# Fitting a minibinder to a RES domain protein, side chain by side chain

The surface this binder covers is mostly loops and short stretches of helix, with a little strand. One part offers aromatic rings around an arginine, and another sets leucine and proline beside acidic side chains. It belongs to a RES domain-containing protein from Pseudomonadota, and its partner here is a minibinder of 65 residues.

Target sequence: MLLWRLAGVDYAQVFDGGYGLRFNGRWNTIGHPVTYCATSPALCVLEKLVHIEDPSLLPDLVMIQYEGPDDLGMDIVAIEDLPDGWQRQEGMTQGLGDRWHEARPSPLLKVPSALLPLAQSPDRTIVINHTHPDTTKIALKGLWPFTLDSRLF

Starting binder: QKKYKIYSKKEVRRFYHIYESLFHKYGYTSFSKAFADKESAFFKELRKYMDEDAIDHIKYYLLDR

Computed backbone of the complex, before any changes:
């Protein structure tokens, strides 16, 4: 299976969950080593755009492709299992992610994207647990310098 | 055991706007040049508003998410 991440050039080859160790995300509280990936590179671009008003402020970016075995363990949060308004309830989604991370049932958690919250869409966020032993089966497959098109701003 | 400071989304957005304002005030056109010299006037003024954890939040919030 393929996983995609869009990161600054200085962090593109760091794969240790440092984001989740240092920061809260939608599906983690601080102290949980996780990496956020997407099921497609287009979703990575969309996720970056919602935080950026001026692209000159960004570092040089790299699109990163990871590959894991097709049988790699994965837990799934379906949008149908989430309460209405879940996108505004980060304490609830963080609780789900932290329970998954701490129990270590799988290296991967597939969750709805808050930007594309459509059950019929294939687009998903994938959270990687860096404390799970099977996470070492995920390999870097490709790196490409990436420039956000100026028309996106 | 290192403890990291937690900032709300509102706080991180405020830090981002301060960073953006100072980035342009000092005439930077790239992140790499702005972050190259930690002793620059840009960094000295930035540190009046942000501690190390807040600067790290801007870097990671924008860069590695």
């Amino acid at each position: 299976m393929l996983l995609w991440r869009l990161a600054g050039v200085d962090y593109a080859q760091v794969f240790d969950g440092g984001y989740g160790l240092r920061f809260n995300g939608r599906w983690n509280t601080i102290g949980h080593p996780v990496t956020y990936c997407a099921t497609s590179p287009a979703l990575c671009v969309l996720e970056k755009l919602v935080h950026i008003e001026d692209p000159s402020l960004l570092p040089d970016l790299v699109m990163i492709q990871y590959e894991g075995p097709d049988d790699l363990g994965m837990d799934i949060v379906a949008i149908e299992d989430l309460p209405d308004g879940w996108q505004r309830q980060e304490g609830m989604t963080q609780g789900l992610g932290d329970r998954w991370h701490e129990a270590r049932p799988s290296p991967l958690l597939k969750v709805p994207s808050a930007l594309l919250p459509l059950a019929q869409s294939p687009d998903r966020t994938i959270v990687i647990n860096h404390t799970h032993p099977d996470t070492t089966k995920i390999a870097l497959k490709g790196l490409w310098p990436f420039t956000l098109d100026s028309r996106l701003f | 055991q290192k403890k990291y400071k937690i900032y709300s989304k509102k706080e991180v957005r405020r830090f981002y706007h301060i960073y953006e304002s100072l980035f342009h005030k000092y005439g930077y056109t790239s992140f790499s040049k702005a972050f190259a010299d930690k002793e620059s006037a840009f960094f000295k003024e930035l540190r009046k508003y942000m501690d190390e954890d807040a600067i790290d939040h801007i870097k990671y919030y924008l860069l590695d998410r």

All structures and outcomes here are computational predictions, untested by experiment. Each step alters the working design, meaning the best variant so far, and a change is carried forward only if the new variant outperforms it. Target residues are always labelled as such; all others are the binder's.

## The rim of helix 1 and the face of helix 4

The first step, H24→S in helix 1, underperforms the starting design in silico. H24 hydrogen-bonds to target D54, and serine may be too short to span the same gap. The variant cannot be placed reliably on the target, so that remains an inference. Histidine stays.

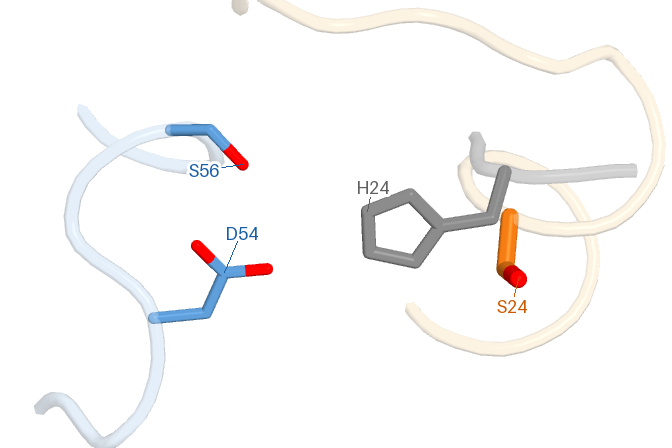
H24→S near target D54 and S56, with the old side chain in gray, the new one in orange and target residues in blue. These views use one predicted model apiece and draw its polar contacts as dashes; some don't hold up in repeat predictions, and the text doesn't count them.

In helix 4, L62→M performs about as well as the working design. Both residues hydrogen-bond to target K48 through their backbone, which needs no particular side chain. Methionine also leans against target L58, while neighbouring L63 loses its backbone bond to target G8. The gain and loss may offset each other, and leucine is kept.

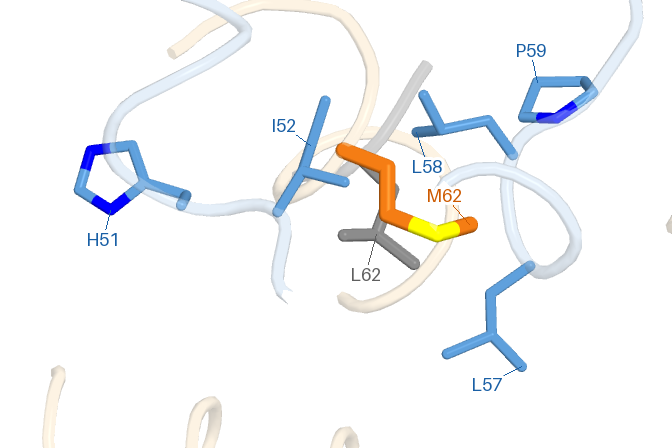
L62→M among target H51, I52, L57, L58 and P59.

Y60→I, on the same helix, also comes out level. The tyrosine lies against target Y11, R22 and F23, and isoleucine reaches all of these plus target Y19. Nearby, D56 gains a hydrogen bond to target Y11, while K9 loses its salt bridge to target E90. This patch seems to accept a nonpolar side chain without a ring, but the change is not adopted.

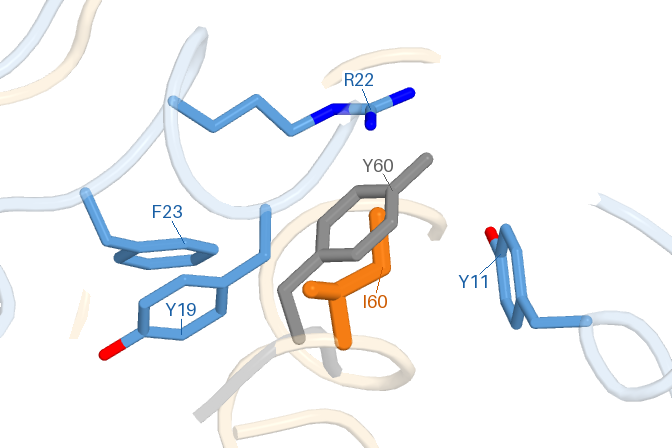
Y60→I with target Y11, Y19, R22 and F23.

## Aromatic side chains around target L57

With F31→M in helix 2, the binder underperforms in silico. Phenylalanine covers the nonpolar run of target L57, L58 and P59. Methionine is also hydrophobic, though its flexible chain may be harder to hold in place. Its modelled position is too uncertain to confirm this, and F31 remains.

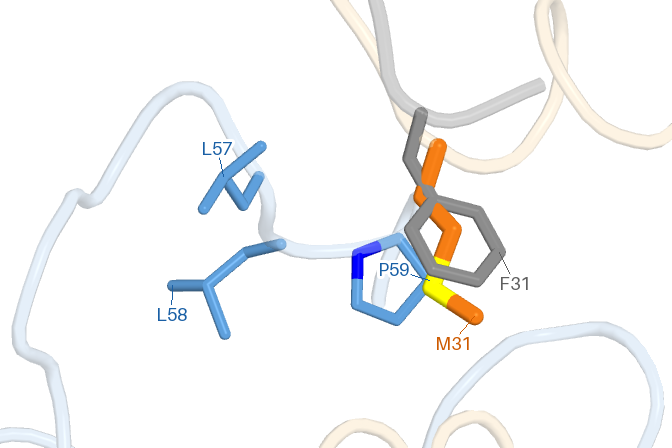
F31→M beside target L57, L58 and P59.

The paired change F23→W/Y61→D makes no appreciable difference. In helix 1, tryptophan rests on target S56 and L57 just as phenylalanine does. In helix 4, Y61 touches and hydrogen-bonds to target H51, whereas aspartate sits against target F23. The pair is tolerated, although one change could be masking the other, and neither is retained.

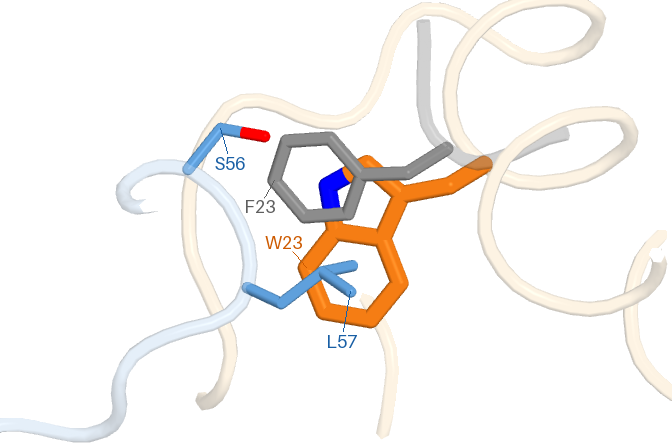
F23→W next to target S56 and L57.

Y19→W, in helix 1, underperforms the working design in the predictions. The tyrosine both presses against target L57 and hydrogen-bonds to its backbone. Tryptophan lacks the hydroxyl and may be too bulky here, but no dependable arrangement emerges to show what it does. The change is dropped.

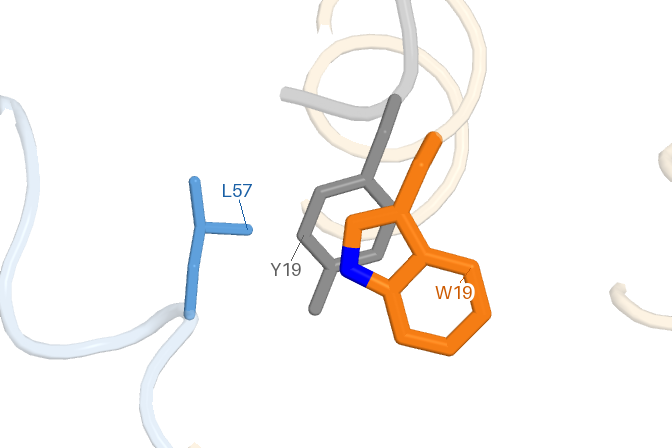
Y19→W on the binder, with target L57.

## Helix 4 around target Y11

Y60→W leaves computed performance about where it is. The larger ring keeps tyrosine's contacts with target Y11, R22 and F23 and extends to target G18 and Y19. Meanwhile, Y61 stops packing against target H51, and L62 loses its backbone bond to target K48. Wider coverage at one position apparently costs its neighbours, and tyrosine stays.

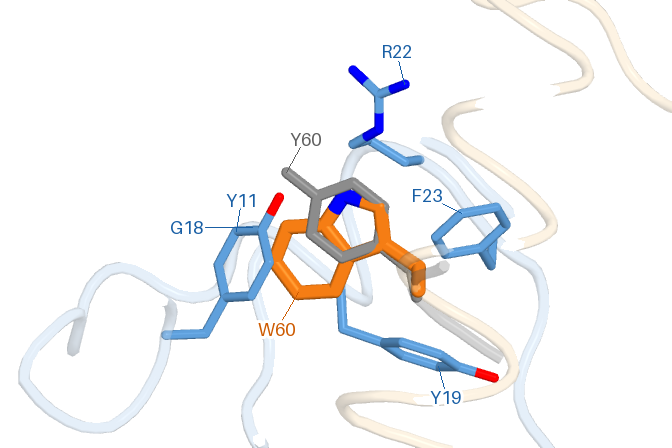
Y60→W surrounded by target Y11, G18, Y19, R22 and F23.

The step L63→V is also a draw. Leucine touches target Y11 and P59, and its backbone bonds to target G8 and K48. Valine preserves the contacts with target P59 and K48, but no longer reaches target Y11 and lies against target G8 without the hydrogen bond. New contacts from D56 and K59 to target Y11 may compensate. The working design keeps leucine.

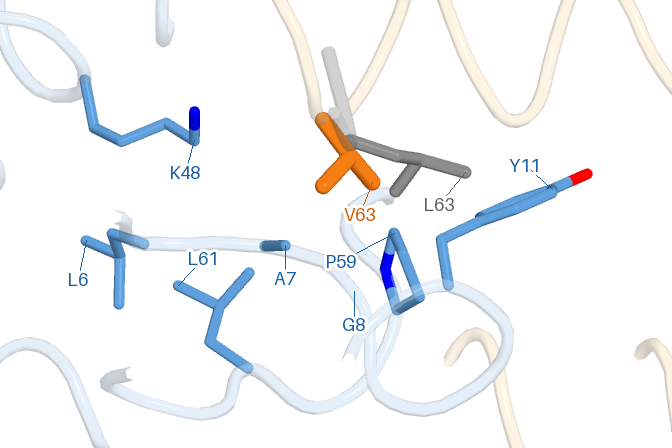
L63→V with nearby target residues, including G8, Y11, K48 and P59.

## The acidic loop and its nonpolar neighbours

E20→R, in helix 1, outperforms the working design in silico. Glutamate puts a negative charge close to target E53 and D54, both negative themselves. Arginine keeps the contact with target L57 and forms a salt bridge to target E53, which Y16 now also touches and hydrogen-bonds to. Turning repulsion into attraction is the likely reason, and R20 is carried forward.

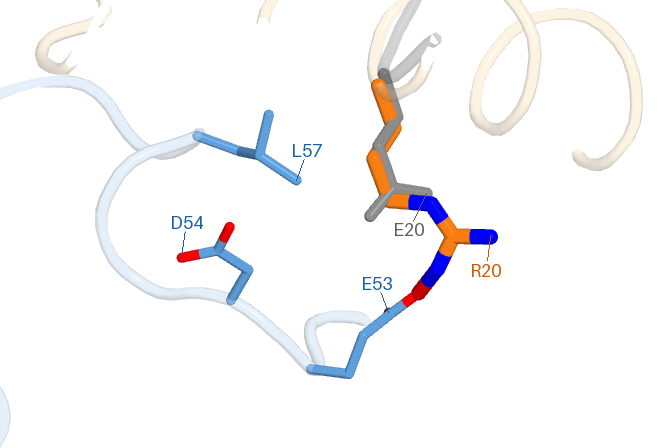
E20→R facing target E53, D54 and L57.

Next comes Y16→Q/L62→W, which underperforms by a wide margin in silico. Y16 lies across target I52, E53 and L57, and L62 now touches target I52 and L58. Glutamine removes a broad ring from this area, while tryptophan may crowd it. The modelled complex is too uncertain to show either effect, and the blame cannot be divided. Both changes are discarded.

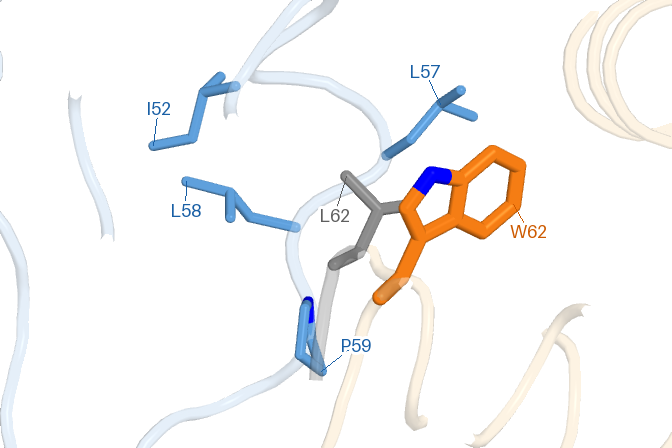
L62→W near target I52, L57, L58 and P59.

The combination Y19→F/Y60→V outperforms the working design in the predictions. F19 stays against target L57 without tyrosine's hydrogen bond. Y60 touches target Y11 and F23 at this stage, and valine adds target Y19 and R22. The binder also shifts: R13 takes over the salt bridge to target E53 from R20, which settles against target D54. Smaller side chains may permit this reseating, though neither change can be credited alone. Both join the working design.

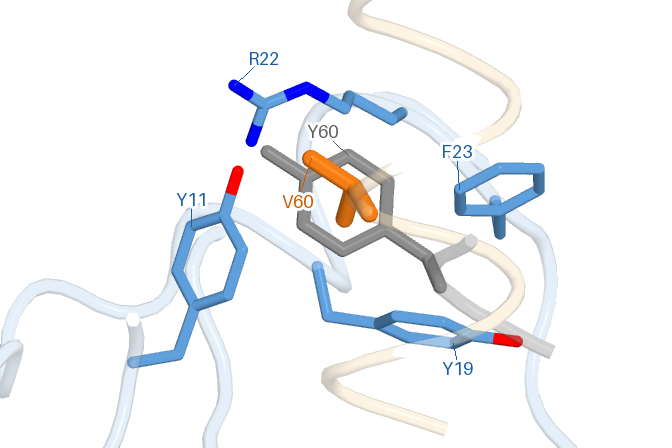
Y60→V against target Y11, Y19, R22 and F23.

## Helices 1 and 2 along target D54 to D60

F31→V yields a variant that outperforms in silico. In the shifted binder, phenylalanine touches only target P59. Valine meets target L57 instead, and hydrogen bonds appear from S32 to target D10 and from Y4 to target R22. A compact side chain may let helix 2 settle in a way that the longer methionine does not, although that change was tried in a different background. V31 is adopted.

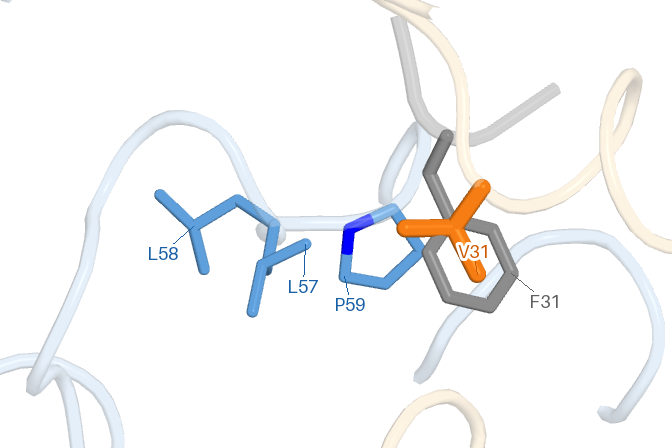
F31→V alongside target L57, L58 and P59.

R20→S/H57→L underperforms this working design in silico. Serine still hydrogen-bonds to target D54, but gives up arginine's salt bridge to it and the contact with target L57. R13 also loses its bridge to target E53. In helix 4, leucine touches target R22 and F23 as histidine does. The lost charge pairs are a plausible cause, but the two changes are not tested separately, and neither is kept.

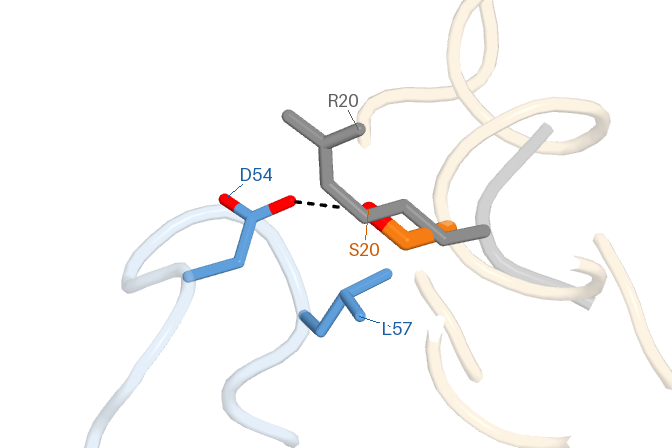
R20→S with target D54 and L57.

With I6→M/V31→S, the result is essentially a tie. Methionine takes over isoleucine's contact with target I30. Serine exchanges valine's packing for a hydrogen bond to the backbone of target L57, and its own backbone bonds to that of target L58. S30 and S32 also bond to target D60. Polar contacts seem able to stand in for nonpolar ones here, but I6 and V31 remain.

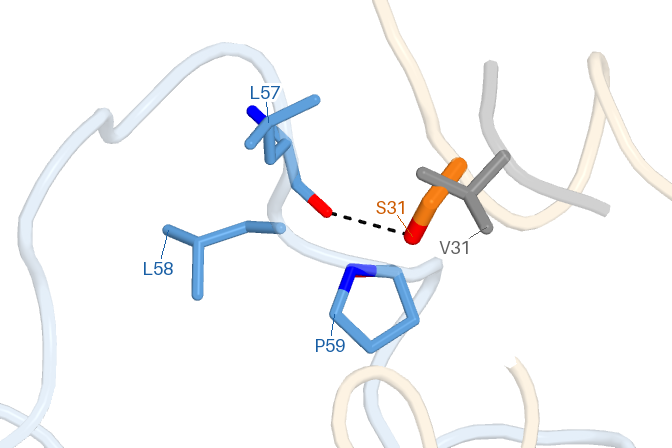
V31→S beside target L57, L58 and P59.

## Helix 1 opposite target E53

Y16→R underperforms in the predictions. Tyrosine spans target E53 and L57. Arginine forms a salt bridge to target E53 but leaves target L57, and R13 loses its own bridge to that glutamate. The binder seems merely to swap one charge pair for another while sacrificing nonpolar contact, so Y16 stays.

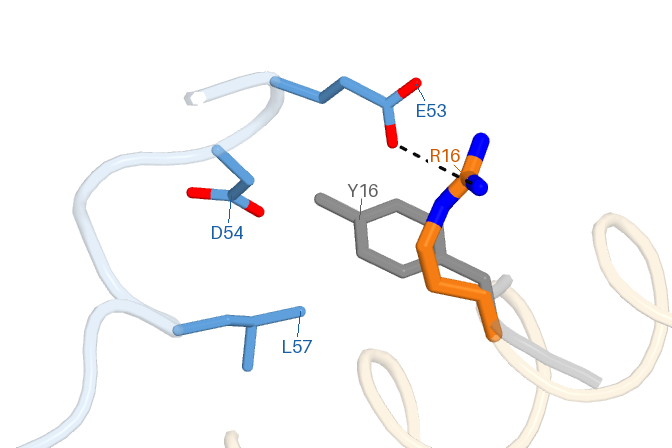
Y16→R near target E53, D54 and L57.

Made together, R13→K/Y16→R likewise underperform in silico. R16 again pairs with target E53 and misses target L57, while lysine, unlike R13, finds no lasting partner. Changing the neighbouring charge does not rescue R16, which supports the idea that the ring matters. Both are set aside.

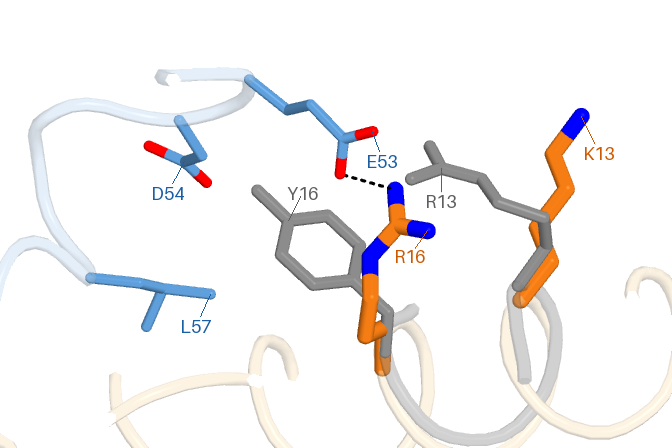
R13→K/Y16→R with target E53, D54 and L57.

## Beside target Y11 and L57

In helix 4, K59→W outperforms the working design in silico. Lysine touches target Y11, while tryptophan covers both target D10 and Y11. Contacts also form between V31 and target P59 and between L63 and target G8, although L63 leaves target D10 and R65 leaves target Y19. A broad, rigid ring probably fits this loop more closely than a flexible chain does. W59 is carried forward.

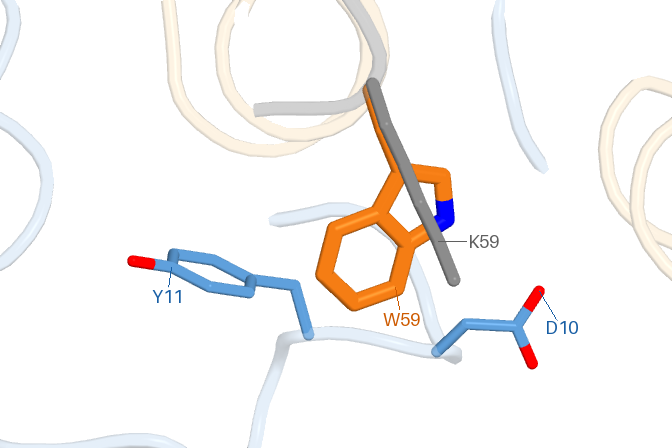
K59→W next to target D10 and Y11.

Back in helix 1, F23→L underperforms heavily in silico. Leucine still touches target L57, as phenylalanine does, but contacts rearrange elsewhere. V31 gains backbone bonds to target S56 and L58, Y16 leaves target E53, and the hydrogen bonds from Y4 to target R22 and from S32 to target D10 disappear. The ring may help set how the binder sits, though the local contact does not explain so large a drop. F23 is retained.

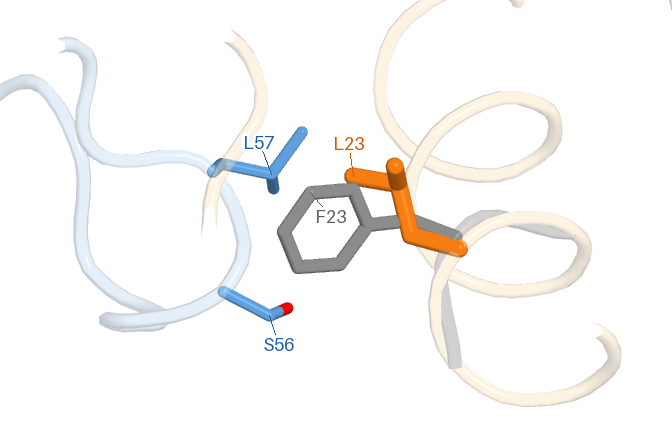
F23→L with target S56 and L57, the old binder superimposed on the new pose.

## What this target wants from a binder

The best design overall carries Y19→F/E20→R/F31→V/K59→W/Y60→V. It far outperforms the start in silico, and its interface is predicted with confidence.

Final binder: QKKYKIYSKKEVRRFYHIFRSLFHKYGYTSVSKAFADKESAFFKELRKYMDEDAIDHIWVYLLDR

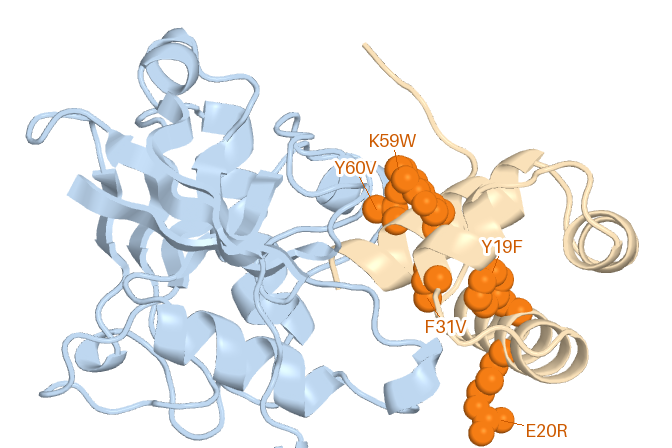
The whole final complex, with the target in pale blue, the binder in pale orange and side chains that differ from the start as orange spheres.

The predictions favor a largely aromatic cluster around target L57, made of Y16, F19 and F23, with compact V31 alongside. Serine is tolerated at position 31 and tryptophan at position 23, each as part of a pair. Next to this cluster, they favor positive and hydrogen-bonding side chains facing the acidic loop: R13 for target E53, R20 for target D54, and H24 for target D54 and S56.

On helix 4, the favored arrangement is a broad ring at position 59 over target D10 and Y11, with a hydrophobic side chain at position 60 among target Y11, Y19, R22 and F23. That position accepts several sizes, and the best design uses valine. Around them, D56 and D64 form modelled salt bridges to target R22 and R5, and the backbone of L63 bonds to target G8.

The predictions argue against an acid at position 20, serine at 24, tryptophan at 19, methionine at 31, and giving up the rings at 16 or 23. They also suggest judging each new contact by what it displaces, since arginine helps where it relieves repulsion and hurts where it replaces a well-placed ring.